# Designing a minibinder for an archaeal PIN domain

A surface that mixes exposed hydrocarbon with charge poses a chemical problem: a binder must cover the nonpolar patches without stranding the polar groups between them. The site on this PIN domain protein, from an unclassified Candidatus Bathyarchaeota archaeon, is such a surface. All structures and binding outcomes here are predictions from computed models, not measurements.

Target sequence: MAGVAKGGGKPLALLDSNVIVYSMVTDYPNKESHARCRNLLERGLKGELDHILSLNPIVVVEVFAALRRLLNWSEAEFRTGSLLRSKRIAFLSISREVAENSVRWAKEKGVPVNDAMIGANMVELANLIYTIDEEHFEKLEEYGVKILNPIRL

Starting binder, 67 residues: MSELLKKVIAEVKDFYSKHPEHLKNDPKTPLPPVINMAEDVEEANGLELTEEEKEQVKEHYKSLFNQ

Predicted structure:
């Protein structure tokens, strides 16, 4: 089991990459979405949420790719590196079972494999996913995937 | 101003003076980097900033973009 956040006992919330990208690029994709995702991240970093925010390897890679495209390589390294070094954000590993489930769920529900992997990782190790894109994850609800959209809150 | 707060502010200023490229795109977004710097200084000194001092760090960070 990957590291559990210090402070013991708060449930974990896995961040989908779009929430992180929206939080880290000013006014992207628009002012309101940016502000809401930034507020979520800031509250998580301050310990003000009911959940400990978390990352996994797929989310980190997707965030890096998006930041490199939207900004540049140096900023992508800097911002993803700061997330990985944060003492306030847990990091979840990907088990063999999560990998196997991600492939199976993607096939059964017709969703991208990365989304299915994030879903399976949440079901194994966390309590919900923060995501902007509800469509794919809603198809995974019968497996136990739970989401919350910070823009709709 | 406490000595701890001075050290945190100095660390933030020193970092961004050496890496001005990181100021171009986001003058108002508090990012993990500044929080990480503050926590590293706190740990190195065995002290914690007050909530007021944490807000002062954020204000100094914002001033690097010269609002």
């Amino acid at each position: 089991m990957a590291g559990v956040a210090k402070g013991g006992g708060k449930p974990l919330a896995l961040l989908d990459s779009n929430v992180i990208v929206y939080s880290m690029v000013t006014d992207y994709p628009n002012k309101e979405s940016h502000a809401r995702c930034r507020n979520l991240l800031e509250r998580g970093l301050k310990g003000e949420l009911d959940h400990i925010l978390s990352l996994n390897p797929i989310v980190v890679v997707e965030v890096f790719a998006a930041l490199r495209r939207l900004l540049n390589w140096s900023e992508a390294e800097f911002r993803t590196g700061s997330l990985l070094r944060s003492k306030r954000i847990a990091f979840l590993s990907i088990s063999r079972e999560v990998a196997e489930n991600s492939v199976r769920w993607a096939k059964e529900k017709g969703v991208p494999v990365n989304d299915a992997m994030i879903g399976a990782n949440m079901v194994e190790l966390a309590n919900l996913i923060y995501t902007i894109d509800e469509e794919h994850f809603e198809k995974l609800e019968e497996y136990g995937v739970k989401i919350l959209n910070p823009i709709r809150l | 101003m406490s000595e701890l707060l001075k050290k945190v502010i100095a660390e933030v200023k020193d970092f961004y003076s050496k890496h001005p490229e990181h100021l171009k795109n986001d003058p108002k977004t508090p990012l993990p980097p500044v929080i990480n710097m503050a926590e590293d200084v706190e740990e190195a000194n065995g002290l914690e900033l007050t909530e007021e001092e944490k807000e002062q760090v954020k204000e100094h960070y914002k001033s690097l973009f010269n609002q």

Initially, binder F15, H22, P32, P33 and I35 rest on a patch formed by target M24, L45, F78 and S82. Binder D26, E39, D40 and E43 form salt bridges with target R79, R88 and K87. Each variant adds one mutation to the best design so far.

## 1. P27->R

The P27->R variant should bind far more tightly than the starting design, and the mutation is carried forward. In this binder loop, proline makes no steady contact. R27 hydrogen-bonds through its backbone to target T26 and also bonds to the backbone of target L70. Binder K28 gains contacts with target T26 and L71, although binder D26 loses its salt bridge to target R79. Replacing proline frees a backbone NH and adds a long polar side chain, which together may help seat the loop.

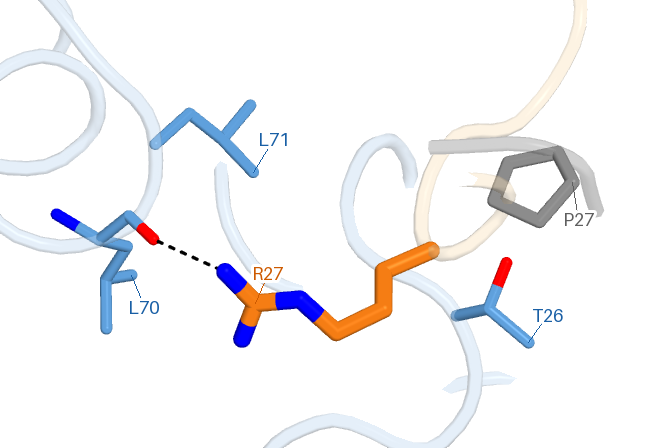
P27->R near target T26, L70 and L71, with the old binder laid onto the new pose and the old side chain gray, the new one orange and target residues blue. Dashes in these pictures mark polar contacts in a single prediction; the text counts only contacts that most of the models share.

## 2. E39->D

E39->D appears highly unfavorable to predicted binding and is dropped. From binder helix 3, glutamate forms a salt bridge with target R88, whereas the aspartate variant cannot be placed reliably on the target. The charge is unchanged, so one methylene less of reach is a plausible cause.

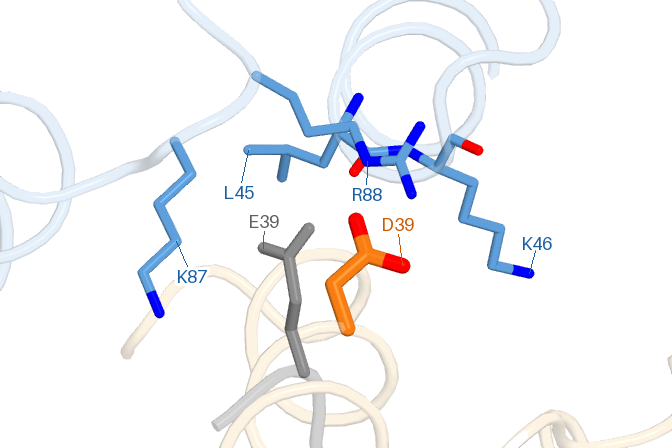
E39->D laid onto the earlier pose, near target L45, K46, K87 and R88.

## 3. K58->Y

Judged against the best design so far, the K58->Y variant's modeled hold is far looser, so lysine stays. In binder helix 4, K58 pairs with target E42. Tyrosine leaves the complex without a dependable arrangement, perhaps because a bulky neutral ring cannot replace that salt bridge.

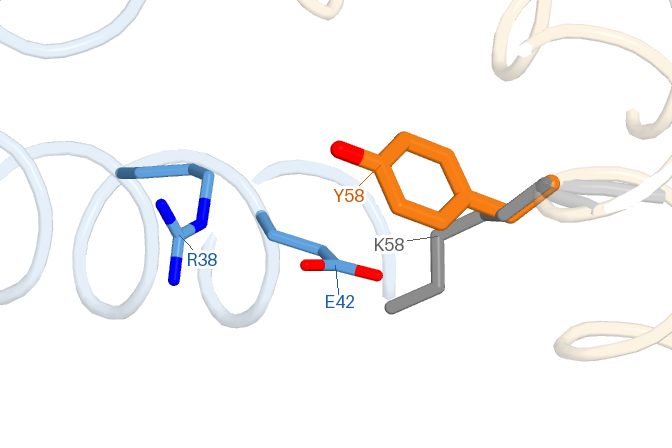
K58->Y laid onto the earlier pose, near target R38 and E42.

## 4. L31->P

L31->P is classed as strongly affinity-reducing in the prediction and is discarded. This binder loop leucine lies against target R38, L41, E42 and L45, while its backbone hydrogen-bonds to target R79. With proline, no convincing binding mode emerges. The ring probably covers less of the patch and constrains a backbone that is itself part of the interface.

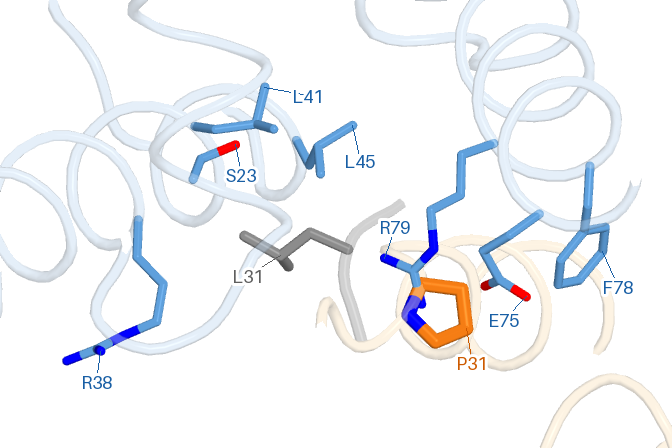
L31->P laid onto the earlier pose, near target R38, L41, L45 and R79.

## 5. Y61->Q

In the Y61->Q variant, the computed association is much weaker than in the best design so far, and tyrosine is retained. Y61, in binder helix 4, only grazes target R79, yet glutamine leaves the binder's placement uncertain. So light a contact does not explain the loss. The ring may support the binder's own fold.

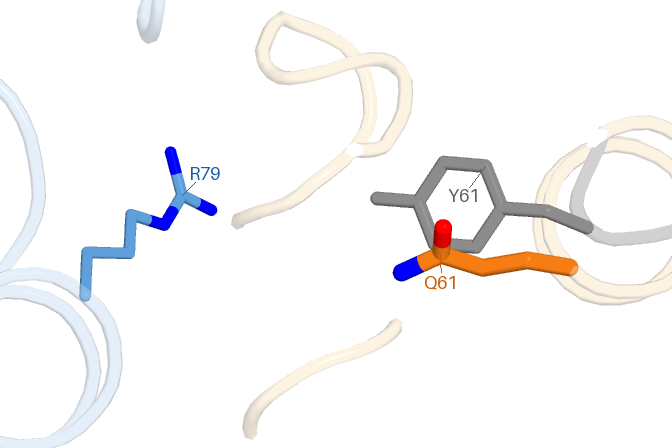
Y61->Q beside target R79.

## 6. K28->D

The K28->D variant should bind far less tightly than the best design so far, and it is set aside. In the binder loop, K28 lies against target L71 and E75, forms a salt bridge with E75, and bonds through its backbone to target T26. Aspartate merely brushes target T26, H34 and R38.

New contacts, including a salt bridge from binder E55 to target K46, come at the expense of backbone bonds from binder R27 to target T26 and from binder T29 to target S23. A short acid probably suits neither the nonpolar L71 nor the negative E75, displacing the loop.

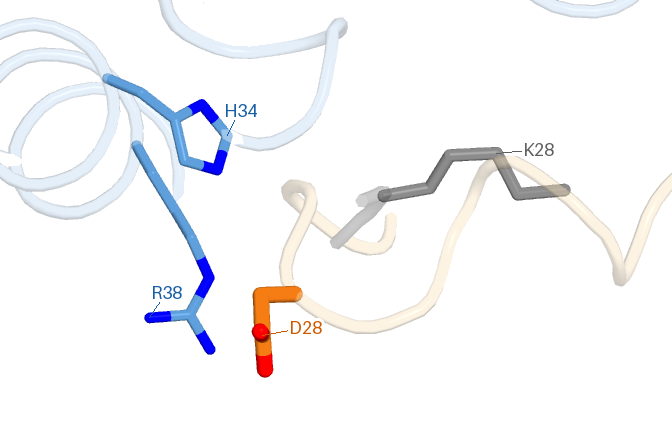
K28->D near target H34 and R38, with the old binder laid onto the new pose.

## 7. D26->N

D26->N seems very unfavorable to modeled binding and is not kept. This binder loop aspartate now has only marginal contact with target T26, but the similarly sized amide yields no trustworthy complex. Direct contacts do not account for this. The carboxylate might shape the loop or complement the site's positive charges from a distance.

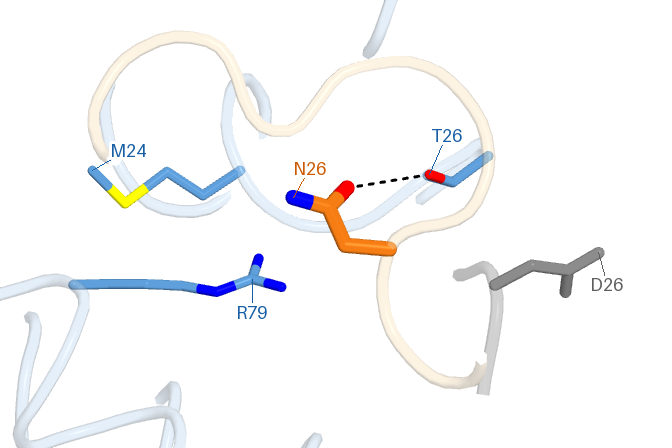
D26->N near target M24, T26 and R79.

## 8. E21->Q

Compared with the best design so far, the E21->Q variant's predicted grip is much looser, so glutamate remains. E21, in binder helix 2, scarcely meets target S74, and with glutamine the binder finds no well-defined position. Again an acid has become an amide, and again the contacts leave the loss unexplained.

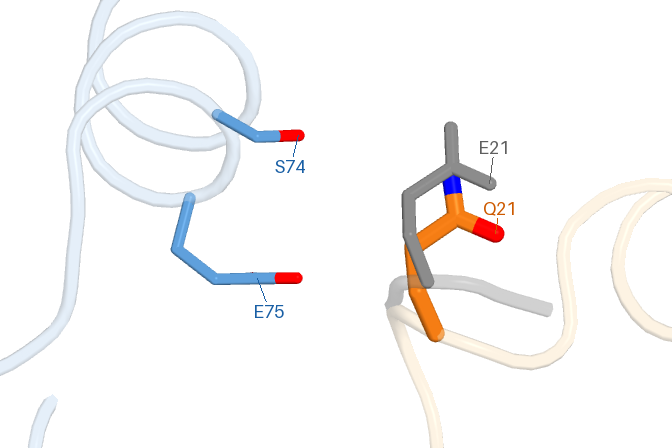
E21->Q near target S74 and E75.

## 9. N36->T

The prediction classes N36->T as sharply affinity-reducing, and it is left out. Both side chains hydrogen-bond from binder helix 3 to the backbone of target S82. Threonine adds packing on target R85, and binder P32 gains contact with target R79, but the salt bridge from binder E39 to target R88 disappears. The branched side chain may shift the helix enough to break that pair, consistent with the sensitivity seen in E39->D.

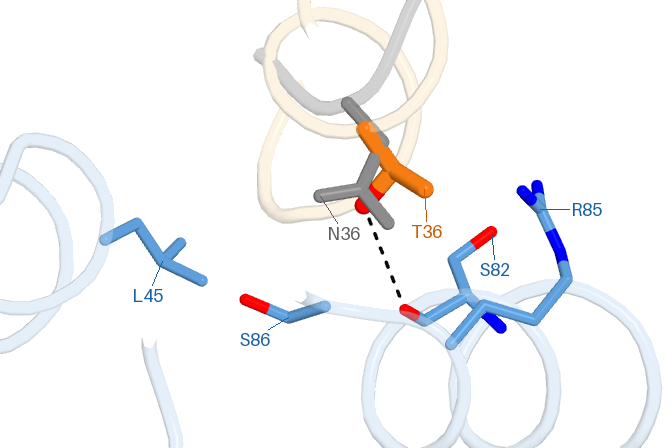
N36->T near target L45, S82, R85 and S86.

## 10. D26->Y

With D26->Y, the modeled interaction is far weaker than in the best design so far, so aspartate is kept. Its faint contact with target T26 gives way to no steady contact at all, and binder K28 loses its packing on target L71. Since a small amide and a large ring both fare badly, the missing charge is a likelier cause than size.

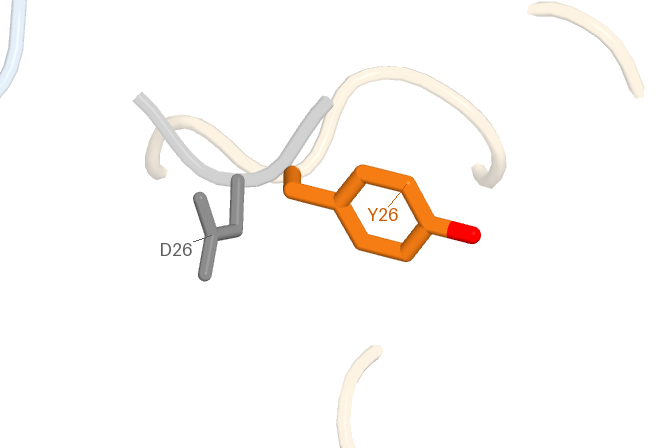
D26->Y, with no target residue close enough to be drawn.

## 11. P32->S

The P32->S variant is expected to bind much less tightly than the best design so far and goes no further. In binder helix 3, proline nestles against target M24, L45, S82 and L83. Serine keeps L45 and S82 and adds a hydrogen bond to S82, but loses M24 and L83. Binder H22 and K28 also lose contacts, while binder T29 and K58 gain others. The new polar bond seems poor compensation for nonpolar packing.

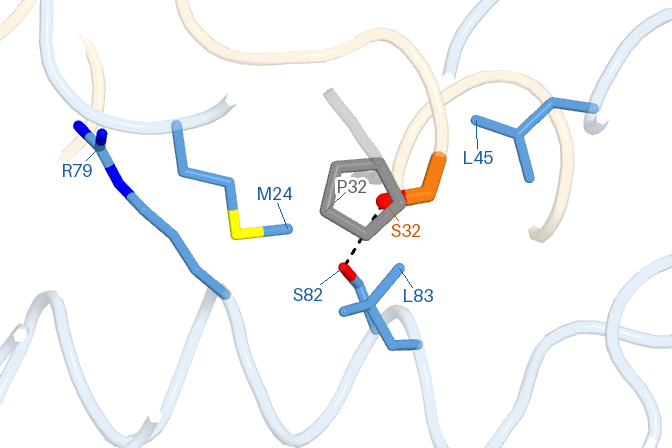
P32->S near target M24, L45, R79, S82 and L83.

## 12. R27->I

Placed in the best design so far, R27->I looks highly unfavorable to predicted binding and is dropped. Arginine links the binder loop to target T26 and the L70 backbone, whereas isoleucine gives no reliable bound structure. Isoleucine also has a backbone NH, so the benefit of P27->R probably involves more than removing proline.

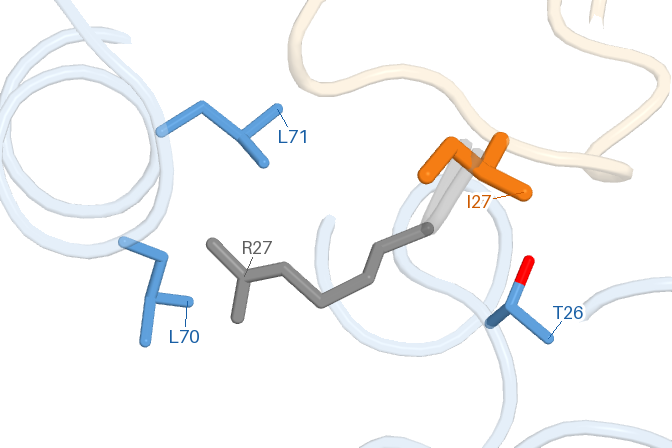
R27->I laid onto the earlier pose, near target T26, L70 and L71.

## 13. P32->R

Relative to the best design so far, the P32->R variant's computed hold is far looser, and proline stays. Its packing on target M24, L45, S82 and L83 is replaced by an unresolved binding mode. Taken with serine, this suggests that the largely nonpolar recess favors a compact hydrocarbon ring over polar side chains, small or large.

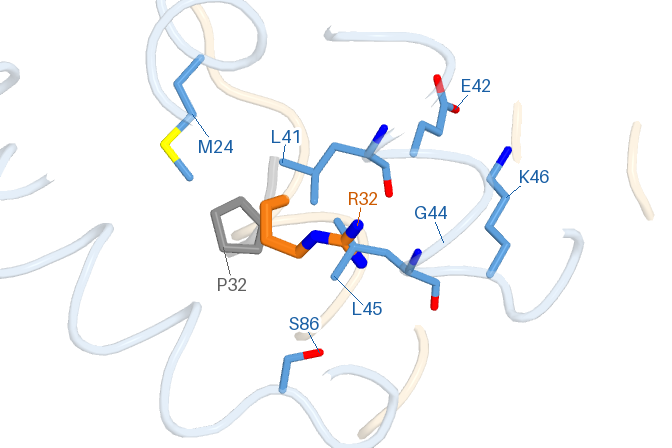
P32->R laid onto the earlier pose, near target M24, L41, E42, L45 and S86.

## 14. K28->V

K28->V is classed as affinity-enhancing in the prediction, and it joins R27 in the best design so far. Valine gives up lysine's salt bridge to target E75 and backbone bond to target T26, but packs against target L71 and R79. Binder P33 also gains packing on R79, and binder N36 a hydrogen bond to target S86.

The salt bridge is evidently dispensable. Lysine, aspartate and valine together suggest that this loop position benefits most from nonpolar contact with the leucine and the hydrocarbon stem of the arginine.

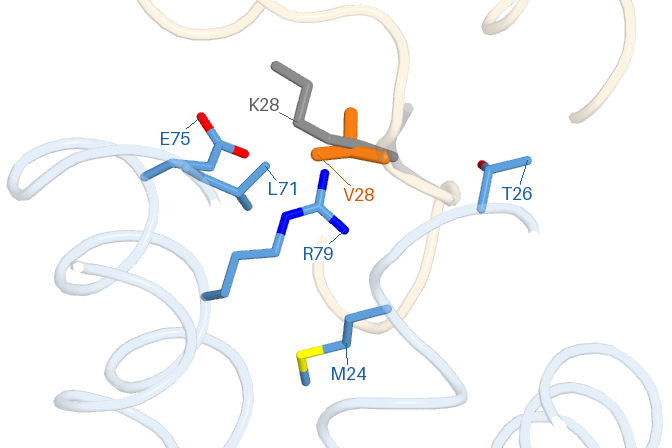
K28->V near target M24, T26, L71, E75 and R79.

## 15. R27->F

In the R27->F variant, predicted binding is much weaker than in the best design so far, so arginine is retained. R27 now contacts the target through backbone hydrogen bonds to T26, and phenylalanine leaves the complex poorly defined. As with isoleucine, a hydrophobic side chain may disfavor the loop conformation that makes those bonds.

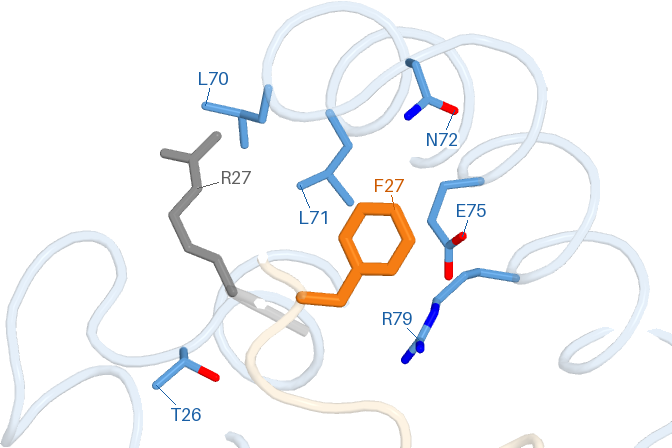
R27->F laid onto the earlier pose, near target T26, L70, L71 and E75.

## 16. R27->K

The R27->K variant should bind about as well as the best design so far, which therefore keeps arginine. Lysine preserves the backbone-to-backbone bond with target T26 but loses the other hydrogen bond to it, and binder E55 approaches the like-charged target E42. A long, flexible, positive side chain appears sufficient here.

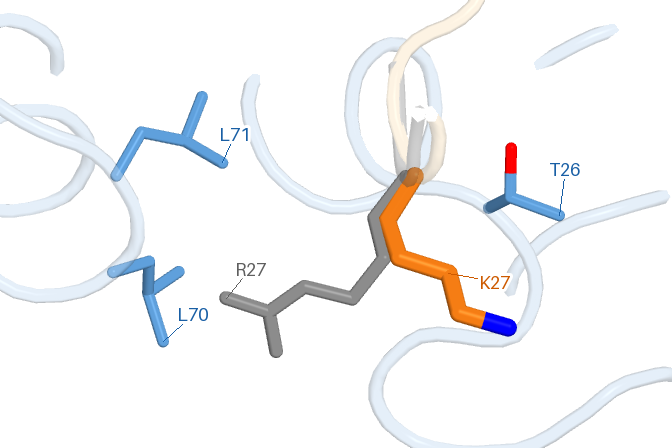
R27->K near target T26, L70 and L71.

## What the predictions favor

The best design overall carries P27->R and K28->V, and is predicted to bind far better than the start, with a confidently modeled interface.

Final sequence: MSELLKKVIAEVKDFYSKHPEHLKNDRVTPLPPVINMAEDVEEANGLELTEEEKEQVKEHYKSLFNQ

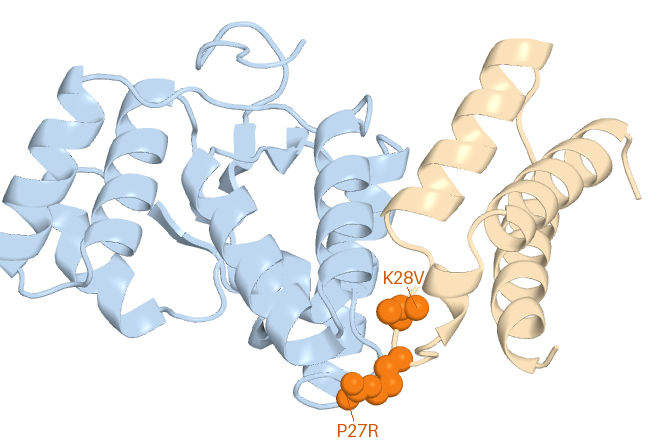
The final complex, with the target pale blue, the binder pale orange and the side chains that differ from the start as orange spheres.

The predictions favor a binder loop whose backbone hydrogen-bonds to target M24, T26 and R79, with arginine or lysine at binder position 27 and a small nonpolar residue such as valine at 28. Binder L31 and P32 supply close hydrocarbon packing around target L45. Binder F15, H22 and P33 cover target F78, though they were not varied.

At the margins, the models favor complementary charges with enough reach: binder E39 for target R88, binder K58 for target E42, and the untested binder D40 and E43 for target K87. Binder N36 supplies hydrogen bonds to target S82 and S86.

Changes to avoid include proline or hydrophobic residues at binder position 27, an acid at 28, proline at 31, polar residues at 32, threonine at 36 and a shorter acid at 39. Binder E21, D26 and Y61 are also best preserved, since replacing them greatly weakens predicted binding despite their sparse contact with the target.